# Designing an antibody Fv against a DUF2188 domain-containing protein

The site on this DUF2188 domain-containing protein posed a problem of mixed chemistry. A loop placed an aspartate beside an arginine, with tyrosine and tryptophan close by, while the adjoining strands offered hydrophobic side chains and a glutamate. A binder had to accommodate both charges and exposed aromatic rings within a small area.

Target sequence: MSIRSLAKNLPADPDKAGWVLGWGVLRDRYPWHFVDVFADQTTARAEAQRRGAGYVVEFGSHRLGSDEFVCGVTPPEG

Starting Fv: VH: EVQLQQSGADLVKPGASVKLSCTASGFSVTIVHMHWVKQRPEQGLEWIGRINAKLGRIKYDPKFQGKATITTDTSSNTAYLQLSSLTSEDTAVYYCASIDEDTGDFMAYWGQGTSVTVSS VL: DIQMTQSPASLSASVGETVTITCRASGNVRNWLAWYQQKQGKSPQLLVYSASNLADGVPSRFSGSGSGTQYSLKINSLQPEDFGSYYCQHALSSPDTFGGGTKLEIK

Co-folded model of the target and the binder:
Amino acid sequence: MSIRSLAKNLPADPDKAGWVLGWGVLRDRYPWHFVDVFADQTTARAEAQRRGAGYVVEFGSHRLGSDEFVCGVTPPEG
Amino acid sequence: EVQLQQSGADLVKPGASVKLSCTASGFSVTIVHMHWVKQRPEQGLEWIGRINAKLGRIKYDPKFQGKATITTDTSSNTAYLQLSSLTSEDTAVYYCASIDEDTGDFMAYWGQGTSVTVSS
Amino acid sequence: DIQMTQSPASLSASVGETVTITCRASGNVRNWLAWYQQKQGKSPQLLVYSASNLADGVPSRFSGSGSGTQYSLKINSLQPEDFGSYYCQHALSSPDTFGGGTKLEIK
């Protein structure tokens, strides 16, 4: 099963139809790479750590069925 | 051919703001990072920050947080550096720079620099 | 944040001499380190990337070395066009800080 199959359980992005909010794992350095999006920060951090240097965790918006992710969304507290 | 063309020199008063531009040709500013670097007269290089326009991700050196604002306009293939609340410490040459696919995360291409002079 | 300590701050040398400039990082930068050359009145230019790889067009008399927290730029058989300022920079994590620079002058 694709790890992205769980993205449908994430909250909808109120500003972008077909997008969901979550903790994205991505490469911050060239070449750019979006890995996946997670409901909780701890799981995302473990995945970024497993992938090594250049991978980071950002809260953002992900378009379902794609590899698109946009940073800069404020995560919910707690 | 890759080129970064920067805006012309500015003479500005303390307390004002300035917005510098850096127009890229030969690549899209959405590829990865565009960087901004400060160099005061007779001083070294200071990294200001970088923007990844595709991801909307911006990082600043803490020394420039609140002073500098980095943005892009993808339709004009241009990166911007806005400096606010100018003081004499902001008098410097400001460079934009970008990476090269072959060298990775390092500043392979540099603009010609924009001189900003803050005088009372 | 990782700080870069570059030495010496200035250096006088003659054409034909060999010089070494060093850069110490406050933490391991895992070879994510570059060297730049800046001639008076010009923009910086990339010389070395990833600690030891020469950028296109850079003469083989330049070499980068080091690992972990200690890195060096060596210039063999100095030429007149090599005088200017040199900077190291890490790119491991934000902020991507520069060393303080080394001004290389004709003796």
């Amino acid at each position: 099963m694709s790890i992205r199959s769980l993205a449908k359980n994430l909250p909808a992005d109120p500003d972008k139809a077909g997008w969901v909010l979550g903790w994205g794992v991505l490469r911050d350095r060239y070449p750019w790479h979006f890995v996946d999006v997670f409901a909780d920060q701890t799981t995302a951090r473990a995945e970024a750590q497993r992938r090594g240097a250049g991978y980071v965790v950002e809260f953002g918006s992900h378009r379902l069925g794609s590899d698109e992710f946009v940073c800069g969304v404020t995560p919910p507290e707690g | 051919e890759v080129q970064l063309q920067q805006s012309g020199a500015d003479l500005v008063k303390p307390g004002a703001s300035v917005k510098l531009s850096c127009t890229a040709s030969g690549f899209s500013v959405t590829i990865v990072h565009m960087h901004w670097v400060k160099q005061r007269p007779e001083q070294g290089l200071e990294w200001i920050g970088r923007i990844n326009a595709k991801l909307g991700r911006i990082k600043y050196d803490p020394k420039f947080q609140g002073k500098a604002t980095i943005t892009t306009d993808t339709s004009s293939n241009t990166a911007y550096l806005q400096l606010s609340s100018l003081t004499s410490e902001d008098t410097a040459v400001y460079y934009c720079a970008s990476i090269d696919e072959d060298t990775g995360d390092f500043m392979a291409y540099w603009g010609q620099g924009t001189s900003v002079t803050v005088s009372s | 944040d990782i700080q870069m300590t570059q030495s010496p701050a200035s250096l006088s040398a003659s054409v034909g001499e060999t010089v070494t400039i060093t850069c110490r990082a406050s933490g391991n930068v895992r070879n994510w380190l570059a060297w730049y050359q800046q001639k008076q009145g010009k923009s910086p230019q990339l010389l070395v990337y990833s600690a030891s790889n020469l950028a296109d067009g850079v003469p083989s008399r330049f070499s980068g070395s080091g690992s972990g927290t200690q890195y060096s730029l060596k210039i063999n058989s100095l030429q007149p066009e090599d005088f200017g300022s040199y900077y190291c920079q890490h790119a491991l994590s934000s902020p991507d800080t520069f060393g303080g620079g080394t001004k290389l002058e004709i003796k």

All structures and changes in binding described here were computed, and none was measured experimentally. Numbering is sequential along each chain. Binder residues are labelled heavy or light, and each step was made on the incumbent, the best design up to then.

In the starting model, heavy R57 formed salt bridges with target D28 and E58, heavy R50 with target D28, and light D96 with target R29. Heavy H33 hydrogen-bonded to the backbone of target D28, heavy L55 lay against target L26 and W32, and CDR-H3 met target Y30.

## Step 1: heavy I99→F

Heavy I99→F was predicted to be a neutral change. In CDR-H3, the isoleucine had packed against target Y30, and the phenylalanine reached target W32 as well. Heavy L55 lost its contact with that tryptophan, so the new packing may have been only an exchange. The isoleucine stayed.

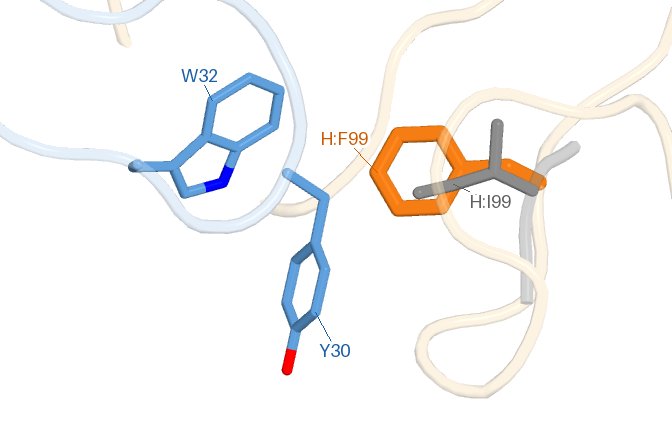
Heavy I99→F beside target Y30 and W32, with the old side chain gray, the new one orange and the target blue. Each close-up shows one of several predicted models, with close polar atoms joined by dashes; the description keeps to bonds found in a majority of the models.

## Step 2: heavy R57→G and light L92→Q

The modelling suggested that heavy R57→G with light L92→Q left binding about unchanged. The CDR-H2 arginine had bridged target D28 and E58, whereas the CDR-L3 leucine only grazed target R29. The variant could not be placed reliably, so contacts could not explain the result. Neither substitution was kept.

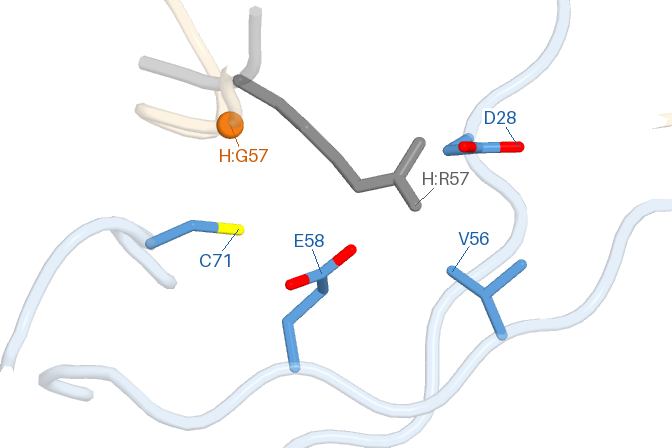
Heavy R57→G with target D28, V56, E58 and C71.

## Step 3: heavy S28→T

With heavy S28→T in place, predicted binding stayed put. Neither side chain touched the target consistently from this CDR-H1 position, so the extra methyl group presumably had nothing to meet. The incumbent stood.

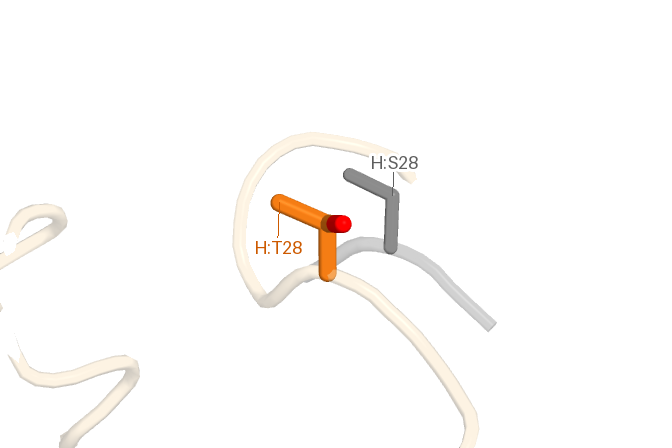
Heavy S28→T, with no target residue near enough to draw.

## Step 4: heavy G104→R

The binder with heavy G104→R was predicted to outbind the incumbent, and replaced it. The CDR-H3 glycine had made no lasting contact, but the arginine lay against target Y30 and hydrogen-bonded to its backbone. A long side chain with a flat, hydrogen-donating tip suits an exposed tyrosine, and this apparently outweighed the like charge of nearby target R27.

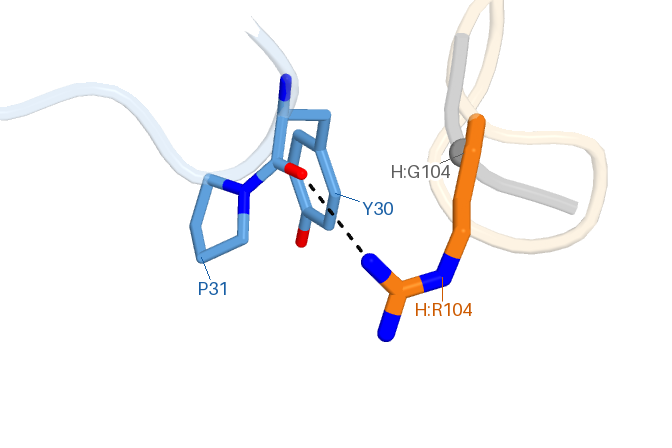
Heavy G104→R beside target Y30 and P31.

## Step 5: heavy K54→F and G56→Y

Applied together, heavy K54→F and G56→Y were predicted to be detrimental. In CDR-H2, the lysine had rested on target W32 and the glycine had brushed target C71. The rings may have crowded the loop, but the variant's pose was too uncertain to tell. Both were discarded.

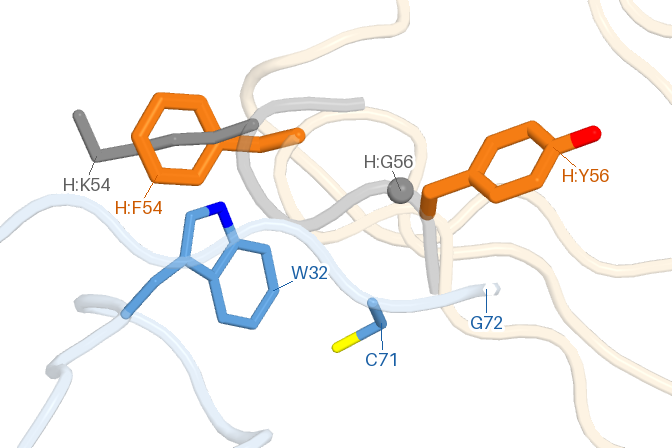
Heavy K54→F and G56→Y near target W32, C71 and G72.

## Step 6: heavy L55→K

With heavy L55→K, computed binding came out weaker, and the incumbent remained. The leucine had sat against target L26 and W32, its backbone hydrogen-bonded to that of target C71. No dependable pose emerged for the lysine, whose charge was probably unwelcome on this hydrophobic patch.

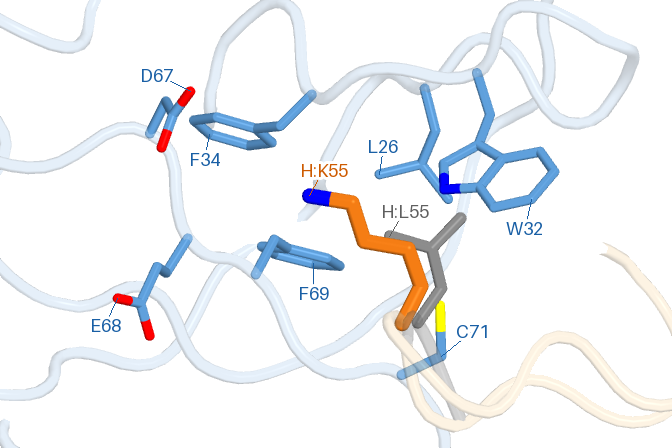
Heavy L55→K laid onto the earlier pose, among target L26, W32, F34, F69 and C71.

## Step 7: heavy L55→F

Heavy L55→F was a large predicted improvement and gave the new incumbent. The phenylalanine preserved the leucine's contacts and extended to target F34, suggesting that a larger nonpolar side chain filled the patch better. Around it, heavy N52 gained a hydrogen bond to target D28 and the heavy T30 backbone gained one to target W32, while heavy R50 lost its salt bridge.

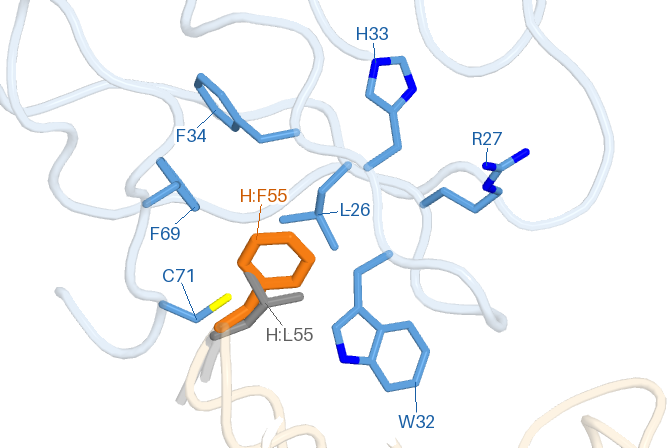
Heavy L55→F among target L26, W32, F34, F69 and C71.

## Step 8: heavy G56→N and light A91→Y

The model suggested that heavy G56→N with light A91→Y tightened binding, and both were carried forward. The asparagine, like the glycine, only skimmed target C71, and the CDR-L3 tyrosine lost the alanine's backbone hydrogen bond to target R29. Heavy I31 gained packing on target Y30 as heavy E101 lost it. These contacts did not account for the gain.

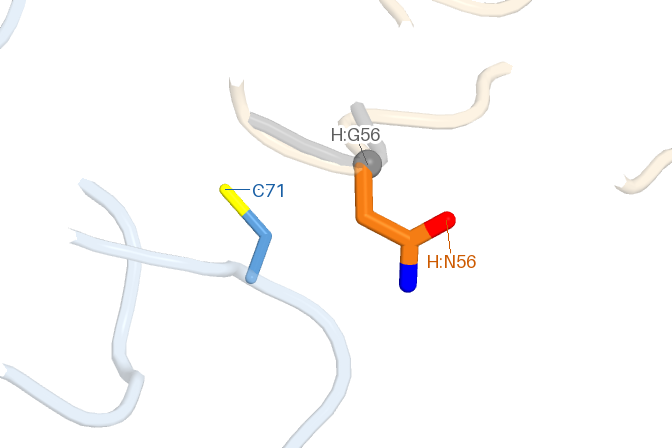
Heavy G56→N beside target C71.

## Step 9: heavy H33→D

When heavy H33→D was made, predicted binding fell sharply. The CDR-H1 histidine had hydrogen-bonded to both the backbone and side chain of target D28 and packed against it and target W32. The aspartate made only a hydrogen bond to that tryptophan. Losing the ring and placing an acid near target D28 were plausible costs, and the histidine stayed.

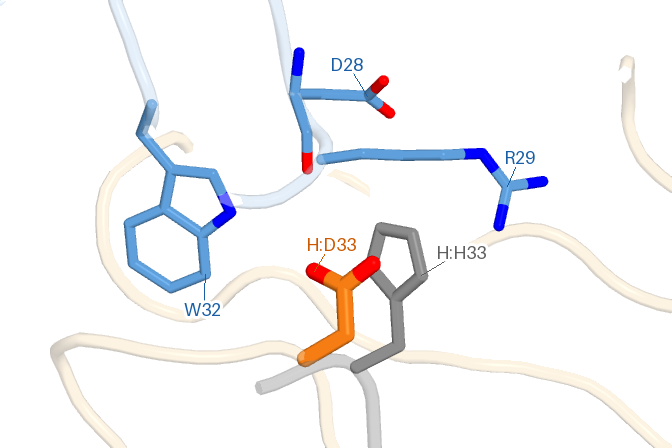
Heavy H33→D near target D28, R29 and W32.

## Step 10: heavy D105→L

The binder with heavy D105→L matched the incumbent in the prediction and was not adopted. This CDR-H3 aspartate had touched target R29 and Y30 at the start, but by now had no consistent contact. The leucine found none either, which probably explained the indifference.

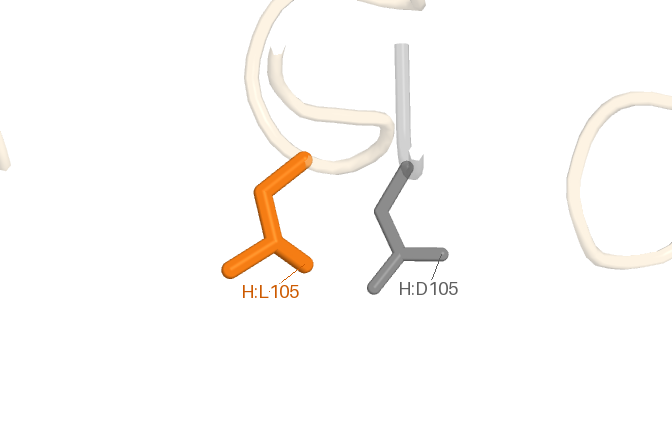
Heavy D105→L, with the old binder laid onto the new pose and no target residue near enough to draw.

## Step 11: heavy V32→Y and H33→W

Heavy V32→Y with H33→W was predicted to be strongly detrimental, and the pair was rejected. The tyrosine, like the valine, scarcely reached target W32. The tryptophan kept the histidine's packing and its bond to the target D28 backbone, but both it and heavy N52 lacked the earlier hydrogen bonds to that side chain. Added bulk may have disturbed this polar arrangement, though neither substitution was isolated.

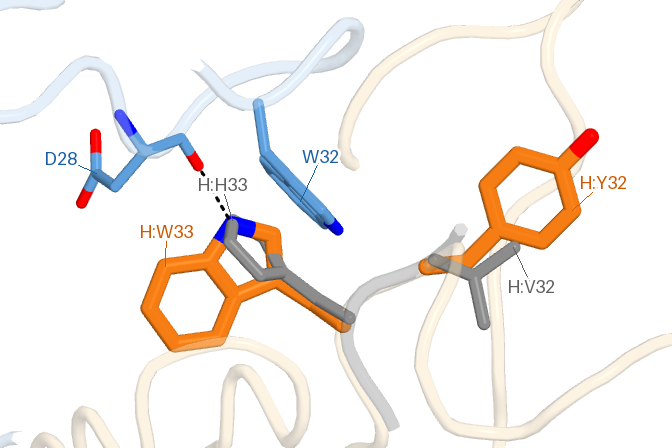
Heavy V32→Y and H33→W beside target D28 and W32.

## Step 12: heavy H33→D and light S94→D

With heavy H33→D and light S94→D, modelled binding came out weaker. In CDR-L3, the aspartate formed a salt bridge with target R29 where the serine had made no regular contact. The heavy-chain aspartate touched target W32 but again lost the histidine's hold on target D28. The new bridge may have softened that loss, but the incumbent stood.

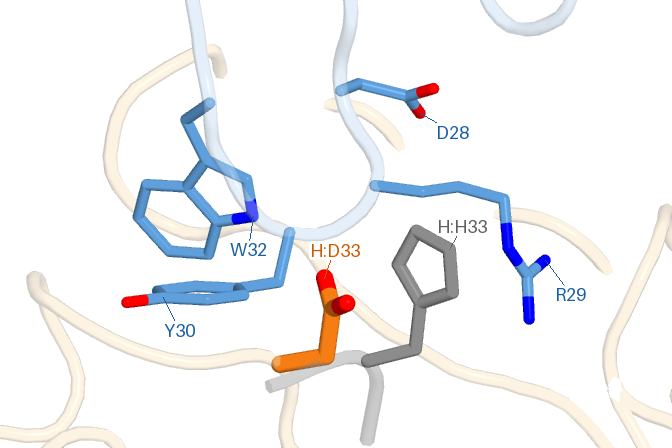
Heavy H33→D near target D28, R29, Y30 and W32.

## Step 13: heavy D102→E

Heavy D102→E amounted to a neutral change in the model and was not kept. The CDR-H3 aspartate had packed on target R29 and Y30 and paired with the arginine's charge, while the longer glutamate only brushed the tyrosine. That salt bridge therefore seemed to contribute little.

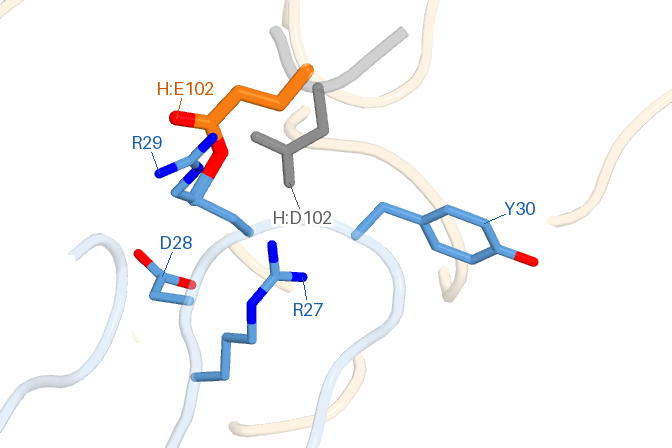
Heavy D102→E near target R27, D28, R29 and Y30.

## Step 14: heavy R57→S and K59→Q

The modelled complex suggested that heavy R57→S with K59→Q greatly loosened binding, so both were dropped. The arginine had bridged target D28 and E58 and packed on target V56 and C71, and the lysine had also paired with target E58. Each replacement offered only a hydrogen bond to that glutamate. Stripping both positive charges from an acidic patch was the likely cost, although removing heavy R57 had been tolerated in step 2, on an earlier incumbent with the lysine present.

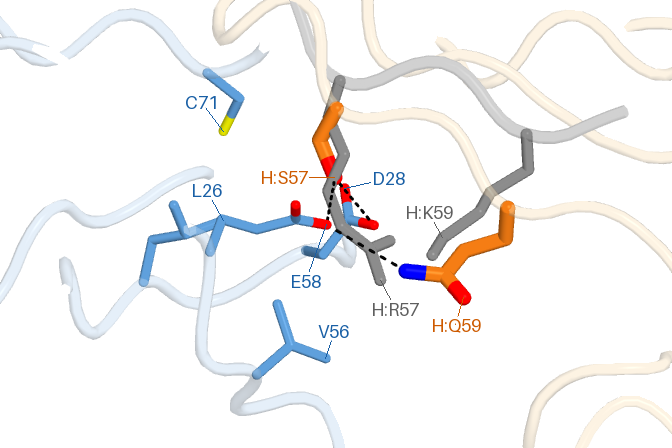
Heavy R57→S and K59→Q near target L26, D28, V56, E58 and C71.

## Step 15: heavy M107→I and light S94→D

Making heavy M107→I and light S94→D raised predicted binding, and both entered the incumbent. Neither methionine nor isoleucine engaged the target from CDR-H3, while the light-chain aspartate again added a salt bridge to target R29. Heavy R50 regained its bridge to target D28 as heavy H33 lost its bond to that side chain. Better charge pairing was a plausible cause, but an indirect effect of the isoleucine could not be excluded.

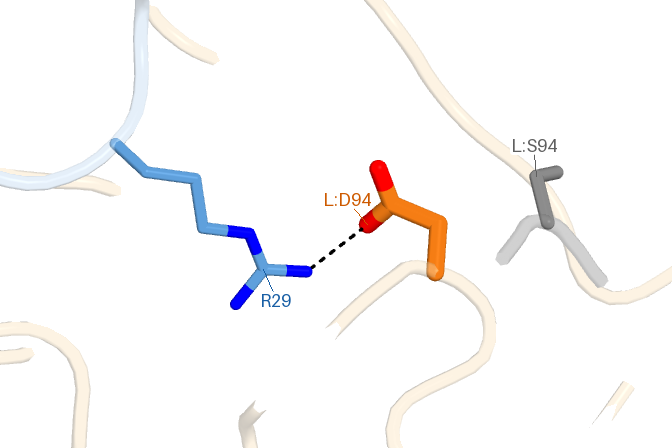
Light S94→D beside target R29.

## Step 16: heavy N52→R and E101→L

The binder with heavy N52→R and E101→L was predicted to fall far short of the incumbent, which stayed. The CDR-H2 asparagine had packed on target D28 and W32; the arginine formed a salt bridge with the former and left the latter. Heavy position 101 had no stable contact before or after. Heavy R50 lost its own bridge and heavy F55 lost target F34, so the longer side chain may have displaced its neighbours.

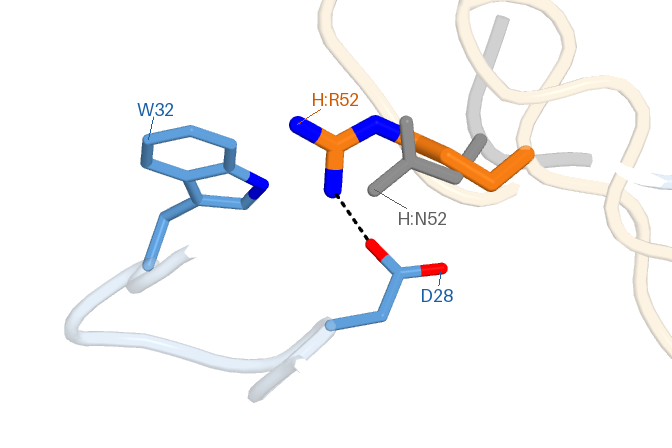
Heavy N52→R beside target D28 and W32.

## Step 17: heavy H33→D

Applied to this incumbent, heavy H33→D was predicted to be severely detrimental and was rejected. The histidine had bonded to the target D28 backbone and packed on target R29 and W32, whereas the aspartate hardly reached any of them. Heavy N52 took over the backbone bond, apparently without compensating.

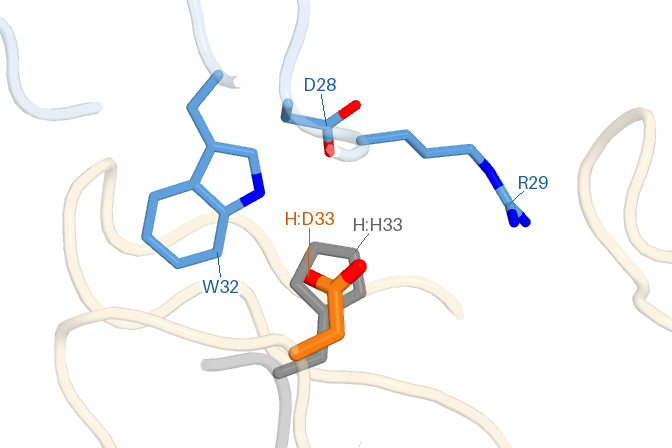
Heavy H33→D near target D28, R29 and W32.

## The resulting design and what the target wanted

The best design came from step 15 and carried heavy L55→F, G56→N, G104→R and M107→I with light A91→Y and S94→D. It had a confidently modelled interface and was predicted to bind far better than the starting Fv.

Final Fv: VH: EVQLQQSGADLVKPGASVKLSCTASGFSVTIVHMHWVKQRPEQGLEWIGRINAKFNRIKYDPKFQGKATITTDTSSNTAYLQLSSLTSEDTAVYYCASIDEDTRDFIAYWGQGTSVTVSS VL: DIQMTQSPASLSASVGETVTITCRASGNVRNWLAWYQQKQGKSPQLLVYSASNLADGVPSRFSGSGSGTQYSLKINSLQPEDFGSYYCQHYLSDPDTFGGGTKLEIK

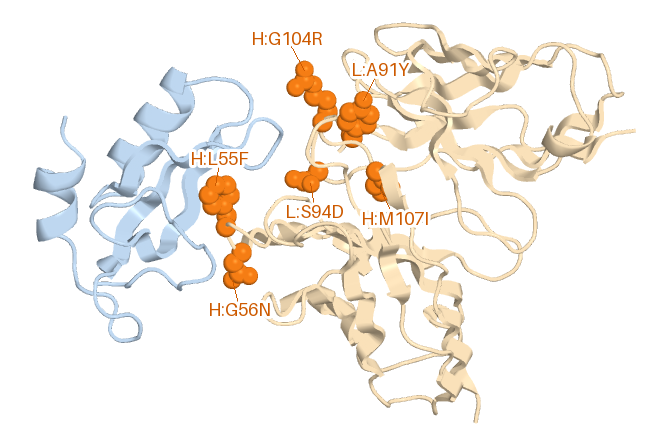
The final complex, with the target pale blue, the binder pale orange and the changed side chains as orange spheres.

The predictions favored an aromatic side chain at heavy 55, against target L26 and F34, and an arginine at heavy 104, against target Y30. These were the gains traceable to single substitutions. They also favored keeping the histidine at heavy 33, beside the target D28 backbone and W32.

The preferred charges mirrored the target's: basic residues at heavy 57 and 59 facing its acidic patch, and aspartates at light 94 and 96 facing target R29. That support was less direct, resting on paired substitutions and modelled contacts. Heavy N56 and light Y91 were likewise favored only as a pair, and in the final model hydrogen-bonded to target C71 and R29, respectively.

The predictions argued against an acid at heavy 33, a lysine at heavy 55 and removing both charges at heavy 57 and 59. Bulkier residues at heavy 32 and 33, at heavy 54 and 56, and at heavy 52 also fared poorly, though only in combinations. An added salt bridge was not enough when the surrounding packing and hydrogen bonds were lost.